# Recognizing a DinB Superfamily Protein: A Small Helical Binder, Swap by Swap

The target is a DinB superfamily protein from Sphingobacteriales.

Target sequence: MIKRPNPDEYSPFAAGYIGQVPNENVIELLEQSMNRSYDLFSSLSETQAAYAYAPDKWTVKEAVGHMIDTERTFAYRAMVFSRNNIELPGFDQDIYVANADFNNRSIKDLAAEFKTLRQSNIYMIKGFNDAQLMREGIASNARFTVRAFVYMLAGHELHHYNIFKERYGIS

Starting binder sequence: MSELEKAEERISDWLINEKKKTPEEAAAVVQAIEDLDPEDQKKLAAAVANVADDVIRFILDFYGIDF

Structure prediction before any mutation:
């Protein structure tokens, strides 16, 4: 169990993502949502995974790729801030997706990468003590504690899972 | 200028200068923000304040605003 961060531990932009997390059993949630997302993505045909709900929107593969990129970025920030109070760069998700060529990868490969990343990150998160969880750093001109990023990992995944249902018609 | 108007101006400038959208496309995004209920408008304005440009997309995505 990791206590929910106070509002002064993160930028207001993160409040909505963190608010998607229903309780303080966040490690259990990260494990369960990992398996749920993996099962959803790995069940898709290549045709379903190539779908975009409009011509200028991401395909399912690109949206999953964005989840992979964000998992790496947020977990890296949690790792660094647990050890060193520094400023880290932001990232432009549109540039990253445009240059990653996710559409040339199979959806099963992308699903496996997301699950593997999450499994690795859960080991790191379980290893944080209370002092490390309260350490902080600067990302995108805003201060975040380590535990704020732990909640953002879960909340960002939950947000995109809902988008797959509501915009892409998959669940 | 209100906090909402500051956020809208910043988002419009970002759309035009960084995302290479037309003034008309940027105006459509501003209209989508204006269509949010007042509580969400207030939260969006707070979210845009004092952040780097790279998070503006996360904010718009959270509120379901496409561009």
């Amino acid at each position: 169990m990791i206590k929910r961060p106070n509002p002064d531990e993160y930028s207001p932009f993160a409040a909505g993502y963190i608010g998607q997390v229903p309780n303080e059993n966040v490690i259990e949630l990260l494990e369960q949502s990992m398996n749920r997302s993996y099962d959803l993505f790995s069940s898709l045909s290549e045709t379903q995974a190539a779908y975009a709900y409009a011509p200028d929107k991401w395909t399912v593969k690109e949206a999953v790729g964005h989840m992979i990129d964000t998992e790496r970025t947020f977990a890296y920030r949690a790792m660094v801030f647990s050890r060193n109070n520094i400023e880290l760069p932001g990232f432009d998700q549109d540039i990253y997706v445009a240059n990653a060529d996710f559409n040339n990868r199979s959806i099963k490969d992308l699903a496996a990468e997301f699950k593997t990343l999450r499994q690795s990150n859960i080991y790191m998160i379980k290893g944080f003590n209370d002092a490390q969880l309260m350490r902080e750093g600067i990302a995108s001109n805003a201060r975040f504690t380590v535990r704020a990023f732990v909640y953002m990992l879960a909340g960002h995944e939950l947000h995109h899972y809902n988008i797959f249902k509501e915009r892409y018609g998959i669940s | 200028m209100s906090e909402l108007e500051k956020a809208e101006e910043r988002i419009s400038d970002w759309l035009i200068n960084e995302k290479k959208k037309t003034p008309e496309e940027a105006a459509a995004v501003v209209q989508a923000i204006e269509d949010l209920d007042p509580e969400d408008q207030k939260k969006l304005a707070a979210a845009v304040a004092n952040v780097a440009d790279d998070v503006i997309r996360f904010i718009l995505d959270f509120y379901g605003i496409d561009f």

Every structure and every binding effect described here was computed; none was measured in a laboratory.

## D54Q + D66E

The first candidate changed two acidic residues of the binder. D54, on helix 4, lay against the target's G90 and hydrogen-bonded to the backbone of F91 and to S140. D66, in the C-terminal loop, rested on K57 and formed a salt bridge with R167. D54Q replaced a charged side chain with a longer neutral one, while D66E kept the charge and added length.

Predicted binding was weaker, so the starting design remained the incumbent. E66 reached further than D66 had, hydrogen-bonding to Y53 and pairing with both K57 and R167. Q54 lay against F91 and D92 but lost both hydrogen bonds. That loss may have outweighed the gains in the loop, though the paired swaps cannot be separated.

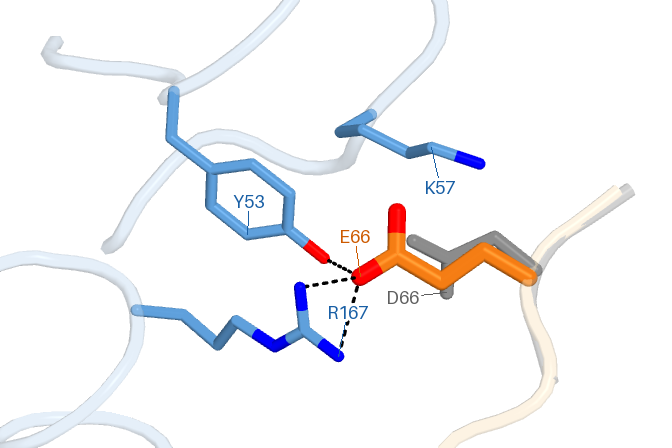
Close-up of D66E, with the old side chain in gray, the new one in orange and the target's Y53, K57 and R167 in blue. Only one of the repeated predictions is pictured each time, with dashes for its possible hydrogen bonds; a bond that most other predictions lack is treated as absent in the text.

## F58L

F58, in the middle of helix 4, was surrounded by the target's F13, Y17, H66, T70, F74, F91 and H156, and its backbone hydrogen-bonded to Y17. The swap to leucine kept the side chain greasy but made it smaller and removed the aromatic ring.

The swap is predicted to be harmful, and F58 stayed. L58 kept its backbone hydrogen bond to Y17 and still touched F13 and Y17, but it no longer met the deeper group of H66, T70, F74, F91 and H156. Leucine is probably too small to fill a space lined largely by aromatic residues.

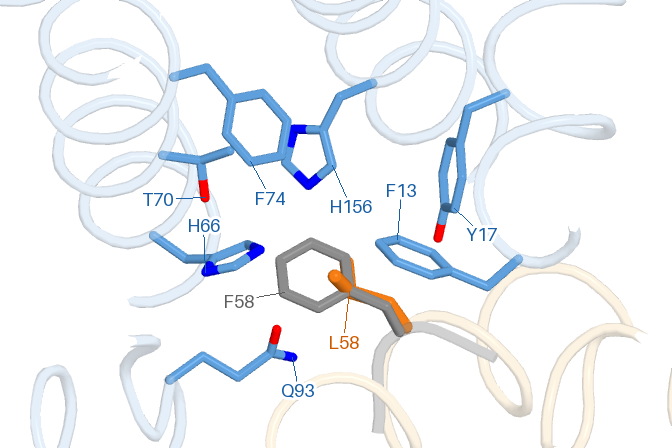
Close-up of F58L beside the target's F13, Y17, H66, T70, F74, Q93 and H156.

## F62S

One helical turn further along, the binder's F62 covered the target's G16 and Y17. Serine in its place is small and polar, with little surface to offer either residue.

Predicted binding was far weaker, and the incumbent was unchanged. The model found no arrangement of this complex that it could trust, so there are no new contacts to read. The likely reason is the loss of a large hydrophobic side chain over G16 and Y17.

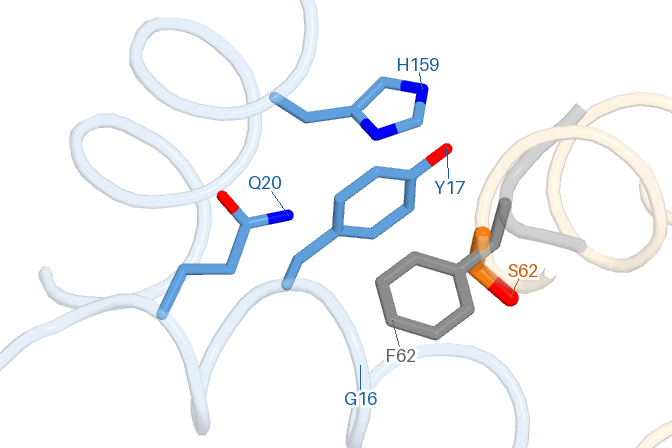
Close-up of F62S near the target's G16, Y17, Q20 and H159.

## A47W + V55W

Two small hydrophobic residues of the binder, A47 on helix 3 and V55 on helix 4, both rested on the target's F13. This candidate turned each into tryptophan, the bulkiest side chain available.

The outcome was a large predicted loss, and both original residues were kept. Again the model gave no reliable placement of the binder. Crowding around F13 is a reasonable inference, since both residues already sat against it, but the pair does not show which tryptophan mattered more.

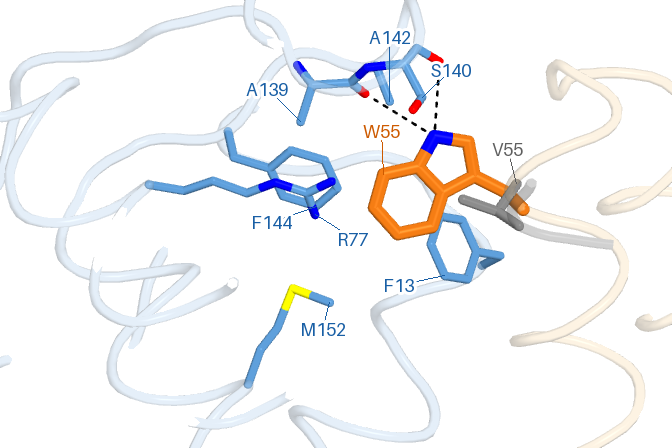
Close-up of V55W with the target's F13, R77, A139, S140, A142, F144 and M152.

## D61S

D61, on helix 4 of the binder, hydrogen-bonded to the target's Q93. Serine is shorter and uncharged but can still form hydrogen bonds.

Predicted binding was stronger, and S61 was carried forward into a new incumbent. S61 gave up Q93 and hydrogen-bonded to H159 instead. Nearby, V51 came to rest on F13 and F62 extended to Q20, while F58 lost its contacts with T70 and F91. A small, neutral polar group may simply suit this spot better than a charged one.

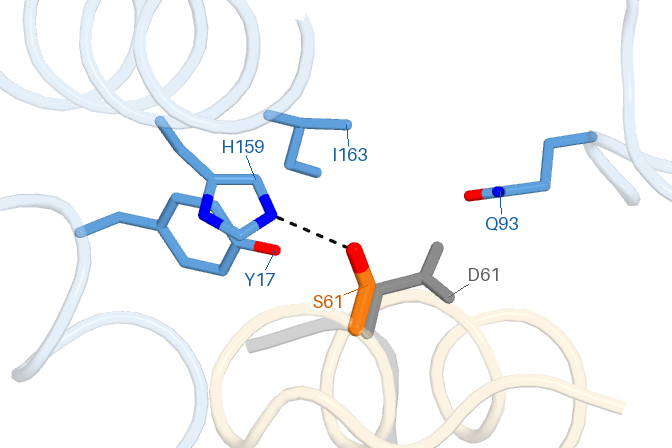
Close-up of D61S with the target's Y17, Q93, H159 and I163.

## K19M + A46G

K19, on helix 1, was the binder's positive partner for two acidic target residues, D92 and D94. A46, on helix 3, only grazed P12. Methionine at 19 keeps much of lysine's length but none of its charge; glycine at 46 removes the side chain altogether.

This candidate is predicted to be much worse, and neither swap was kept. The model had no trustworthy pose to offer. Losing the positive charge opposite D92 and D94 is the more obvious suspect, but glycine can also loosen a helix, and the two effects were not tested apart.

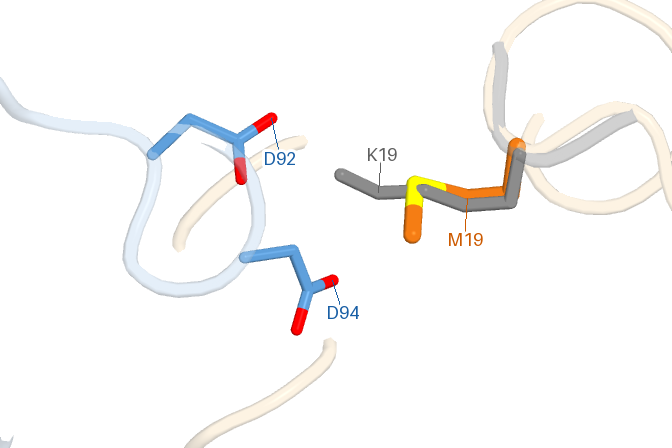
Close-up of K19M, laid onto the earlier design's pose, with the target's D92 and D94.

## A46E

Position 46 came up again, this time alone. In the incumbent, the binder's A46 still made only slight contact with the target's P12. Glutamate is longer and negatively charged.

The swap is predicted to be helpful, and E46 joined the incumbent. Yet the contacts hardly changed: E46 touched P12 as lightly as alanine had. Nothing in the modelled interface accounts for the improvement.

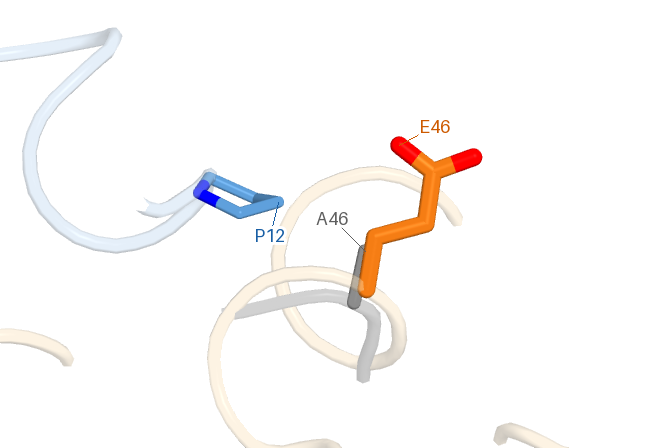
Close-up of A46E beside the target's P12.

## E18N + F67A

E18, on helix 1 of the binder, had no steady contact with the target. F67, the last residue, hydrogen-bonded through its backbone to K57. This candidate made residue 18 neutral and cut the terminal phenylalanine back to alanine.

Predicted binding was stronger, and both swaps were carried forward. N18 brushed against D92, and A67 made only a faint contact with K57, without the earlier backbone hydrogen bond. Removing a negative charge close to the acidic D92 could have helped, but the contacts are too slight to settle the matter or to divide the credit.

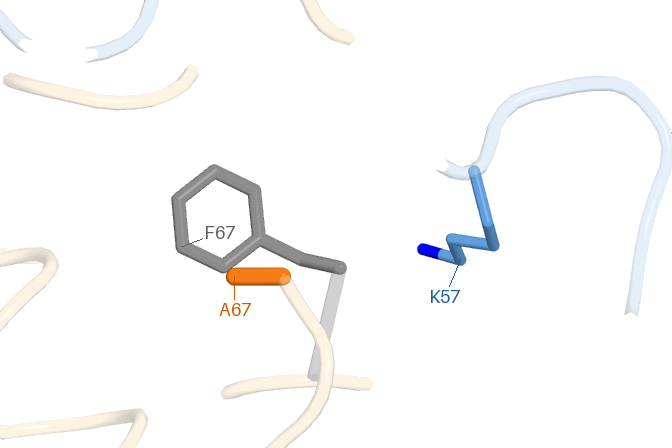
Close-up of F67A beside the target's K57.

## F62S, in the revised incumbent

The serine swap at 62 was then tried in the improved background. Here the binder's F62 covered Q20 as well as G16 and Y17.

Predicted binding was weaker, though this time the loss was not described as large, and F62 stayed. The complex could now be modelled with S62 in place, touching Y17 but neither G16 nor Q20. Elsewhere, A52 lost its backbone pairing with S140, and the binder's E25 came close to the like-charged D56, while A47 gained contact with P12 and D54 with F91. As before, serine probably offers too little hydrophobic surface.

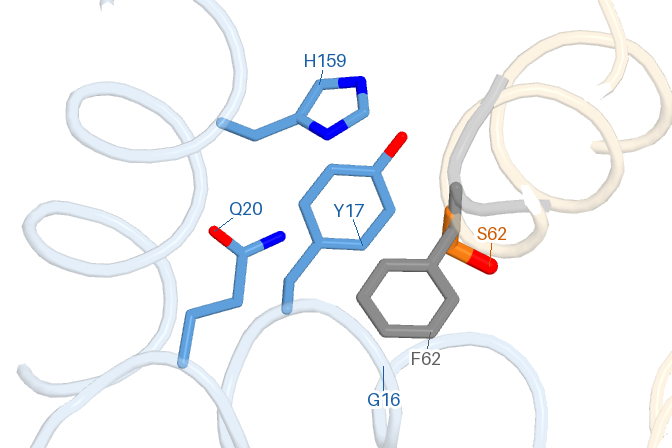
Close-up of F62S in the revised design, with the target's G16, Y17, Q20 and H159.

## K19R + F62L

This candidate made two conservative changes to the binder. K19, bridging to D92 and D94, became arginine, which is also positively charged. F62, lying over G16, Y17 and Q20, became leucine, which is also hydrophobic.

Even so, predicted binding was far weaker, and the incumbent stood. R19 kept its salt bridge with D94 but lost the one with D92. L62 still covered G16 and Y17 but not Q20, and V51 came away from F13. The contacts suggest that neither replacement fully matched the original, but they cannot say which swap cost more.

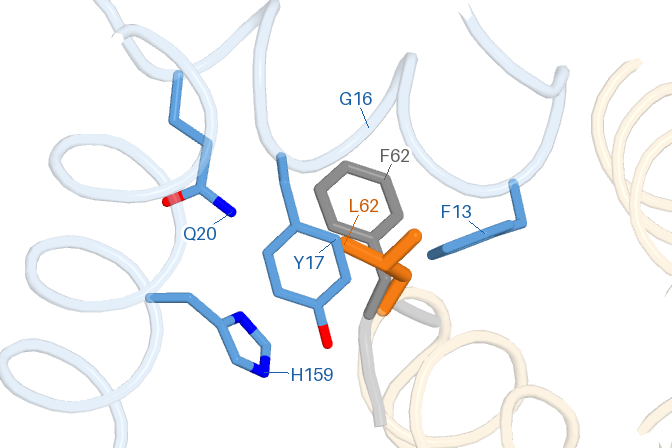
Close-up of F62L with the target's F13, G16, Y17, Q20 and H159.

## A52S

A52, in the loop before helix 4, paired backbone to backbone with the target's S140 and lay against the same residue. Serine adds a single hydroxyl group.

The swap is predicted to be harmless: binding came out about the same, and the incumbent kept A52. S52 preserved the backbone pairing and the contact with S140, and its side chain added a hydrogen bond to that residue's backbone. The extra bond brought no clear predicted benefit, perhaps because the backbone pairing already did most of the work here.

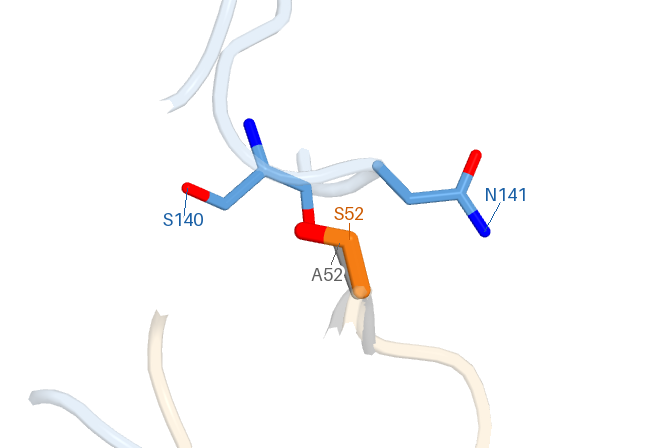
Close-up of A52S with the target's S140 and N141.

## V55T + G64N

The binder's V55 rested on the target's F13, while G64, in the loop after helix 4, hydrogen-bonded through its backbone to R167. Threonine is close to valine in size but more polar; asparagine gives position 64 a side chain it had lacked.

Predicted binding was weaker, and neither swap was adopted. T55 stayed on F13 and even hydrogen-bonded to S140, and N64 kept its backbone bond to R167. S61 also gained a backbone hydrogen bond to H159, but D66 lost its salt bridge with K57. A polar group against F13 may be unfavorable, yet the contacts do not clearly explain the decline.

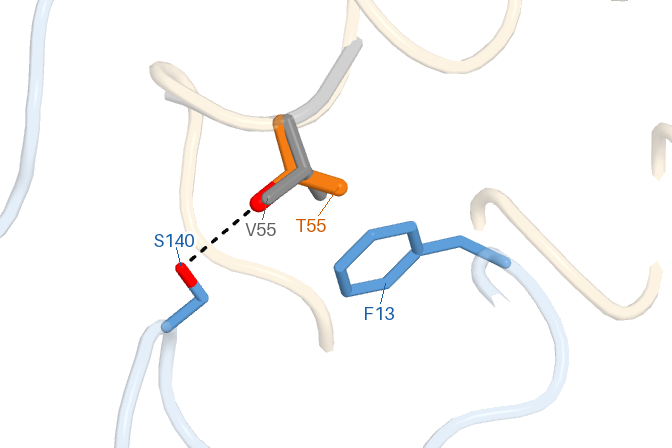
Close-up of V55T with the target's F13 and S140.

## K19E + A47G

Here the binder's K19, still paired with D92 and D94, was changed to the oppositely charged glutamate. A47, which sat against F13, was reduced to glycine.

The predicted loss was large, and the incumbent kept both residues. E19 now faced D92 and D94 with a like charge, while G47 only skimmed P12 and F13. R57 also lost its contact with Q93. Repulsion between acidic groups is the likeliest cause, though the loss of the alanine side chain may have contributed.

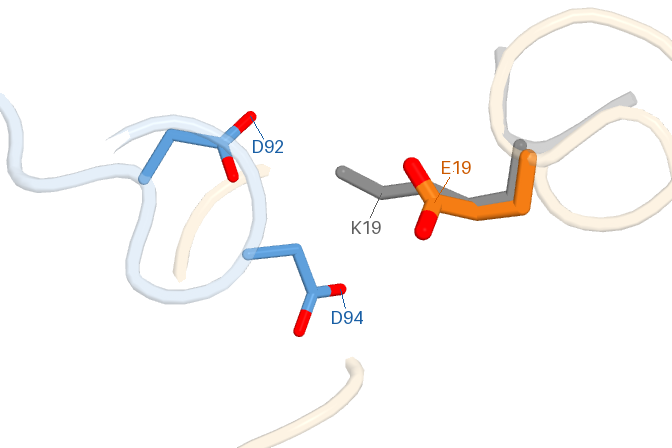
Close-up of K19E facing the target's D92 and D94.

## E46A

This candidate reversed an earlier swap, returning the binder's E46 to alanine. E46 had made only light contact with the target's P12.

Predicted binding was about the same, and E46 was retained. A46 touched P12 just as lightly, while K19 settled against D94 and D54 against F91. The glutamate that had seemed helpful earlier was therefore no longer clearly needed once residues 18 and 67 had changed, so its benefit may depend on the background or be small.

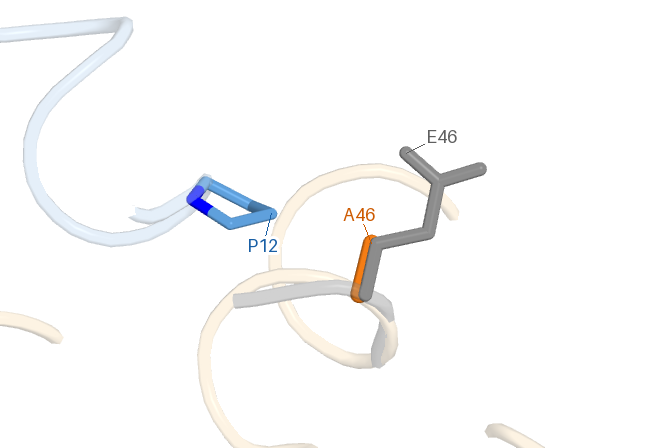
Close-up of E46A beside the target's P12.

## V51G + D66W

V51, in the loop after helix 3, rested on the target's F13. D66 hydrogen-bonded to Y53, touched Y53 and K57, and formed salt bridges with K57 and R167. The candidate removed the side chain at 51 and exchanged the acid at 66 for a large aromatic.

Predicted binding was stronger, and both swaps entered the incumbent. G51 only grazed S140, while W66 lay against K57 and D94. A47 and N50 gained contact with P12, and A52 with N141, although N50 lost a backbone hydrogen bond to N141. A broad aromatic surface beside the lysine may have more than replaced the lost salt bridges, but the share owed to G51 is unknown.

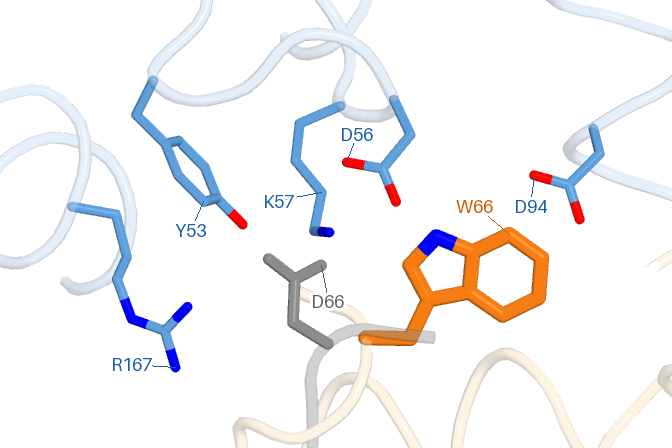
Close-up of D66W with the target's Y53, D56, K57, D94 and R167.

## K19H + A52V

In the new incumbent, the binder's K19 paired with D92 and D94 and also lay against D94. A52 held its backbone pairing with S140 and touched S140 and N141. Histidine is shorter than lysine and often uncharged; valine is bulkier than alanine.

The candidate is predicted to be far worse, and it was set aside. H19 touched D94 but made no salt bridge. V52 stayed beside S140 and N141 but lost the backbone pairing, D54 lost its hydrogen bond to S140, and W66 drew away from D94. A new salt bridge between K21 and D56 did not make up for this. Weaker charge pairing at 19 and added bulk at 52 are both plausible causes.

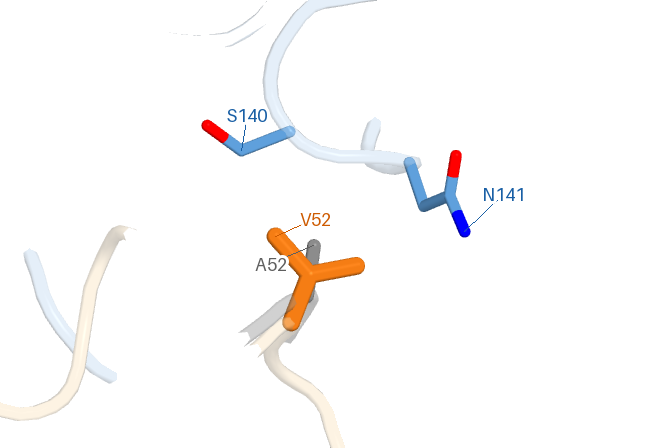
Close-up of A52V with the target's S140 and N141.

## N50D

N50, at the end of helix 3, rested on the target's P12. Aspartate is nearly the same size but carries a negative charge.

Predicted binding was far weaker, and N50 remained. D50 kept P12 and gained a hydrogen bond to S11, so its own contacts looked no poorer. Farther away, W66 shifted from D94 to W58, and A67 lost its contact with I163. The added charge may be unwelcome here, but the contacts do not explain so large a drop.

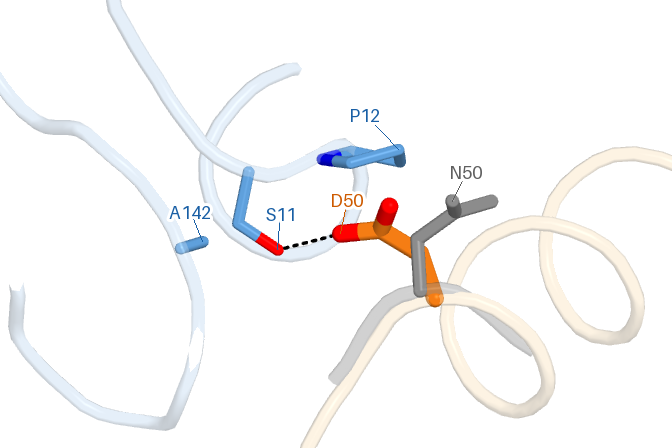
Close-up of N50D with the target's S11, P12 and A142.

## F62W

The last candidate returned to the binder's F62, which covered G16, Y17 and Q20, and replaced it with the larger aromatic tryptophan.

Predicted binding was far weaker, and F62 was kept. W62 held on to all of those neighbors and added H159, yet W66 lost D94 and A67 lost I163. The larger ring system may fit only by disturbing the rest of the interface.

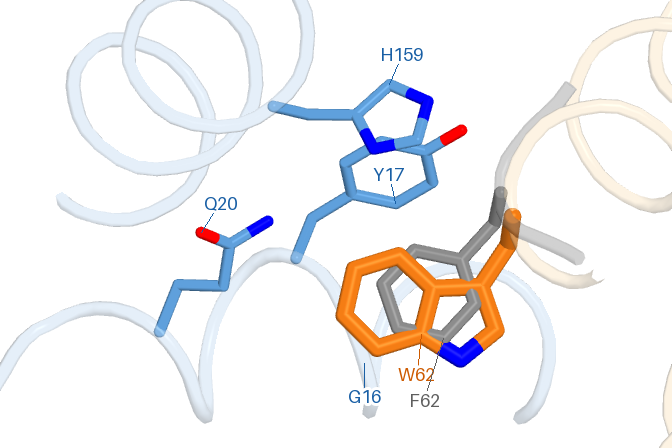
Close-up of F62W with the target's G16, Y17, Q20 and H159.

## The final design

The best design overall was therefore the incumbent formed by V51G + D66W. It differs from the start by E18N, A46E, V51G, D61S, D66W and F67A. Its predicted binding is far stronger than the starting design's, and the model places it with confidence.

Final binder sequence: MSELEKAEERISDWLINNKKKTPEEAAAVVQAIEDLDPEDQKKLAEAVANGADDVIRFILSFYGIWA

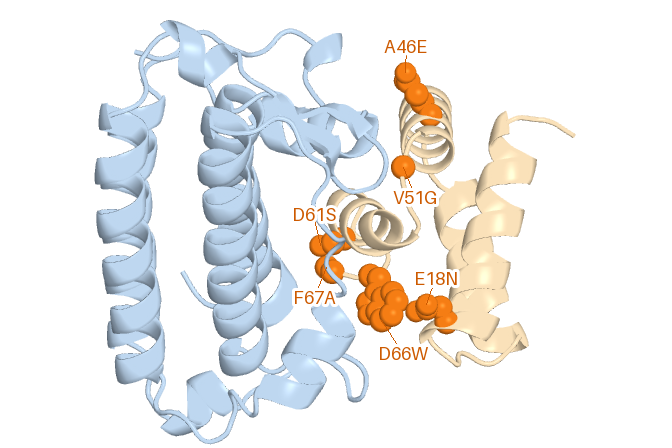
The whole final complex, with the target in pale blue, the binder in pale orange and the side chains that differ from the start shown as orange spheres.

## What this target wants from a binder

The predictions favor a helix that presents aromatic residues to the target's groove. Position 58 calls for phenylalanine, which reaches the aromatic residues and histidines around F74; leucine fell short. Position 62 also favors phenylalanine. Serine was worse in both backgrounds and tryptophan was much worse, while leucine was tried only alongside a change at 19.

Opposite D92 and D94, the predictions favor lysine at position 19. Methionine, arginine, histidine and glutamate all came with large losses, but always beside a second swap. Arginine's failure to stand in for lysine hints that positive charge alone may not be enough.

Around F13 and P12, small residues at 47 and 55 appear safest, though they too were changed only in pairs. Asparagine is preferred to aspartate at 50. At 52, alanine and serine are predicted to serve equally well, and the backbone pairing with S140 seems worth protecting. Aspartate at 54 is probably worth keeping for its hydrogen bonds to F91 and S140.

At the edges, serine is favored over aspartate at 61, near H159. Tryptophan at 66, beside K57, came with a gain, but only together with glycine at 51. Glutamate at 46 is optional at best. The main things to avoid are negative charge facing D92 and D94, oversized side chains against F13, and any replacement of the phenylalanines at 58 and 62.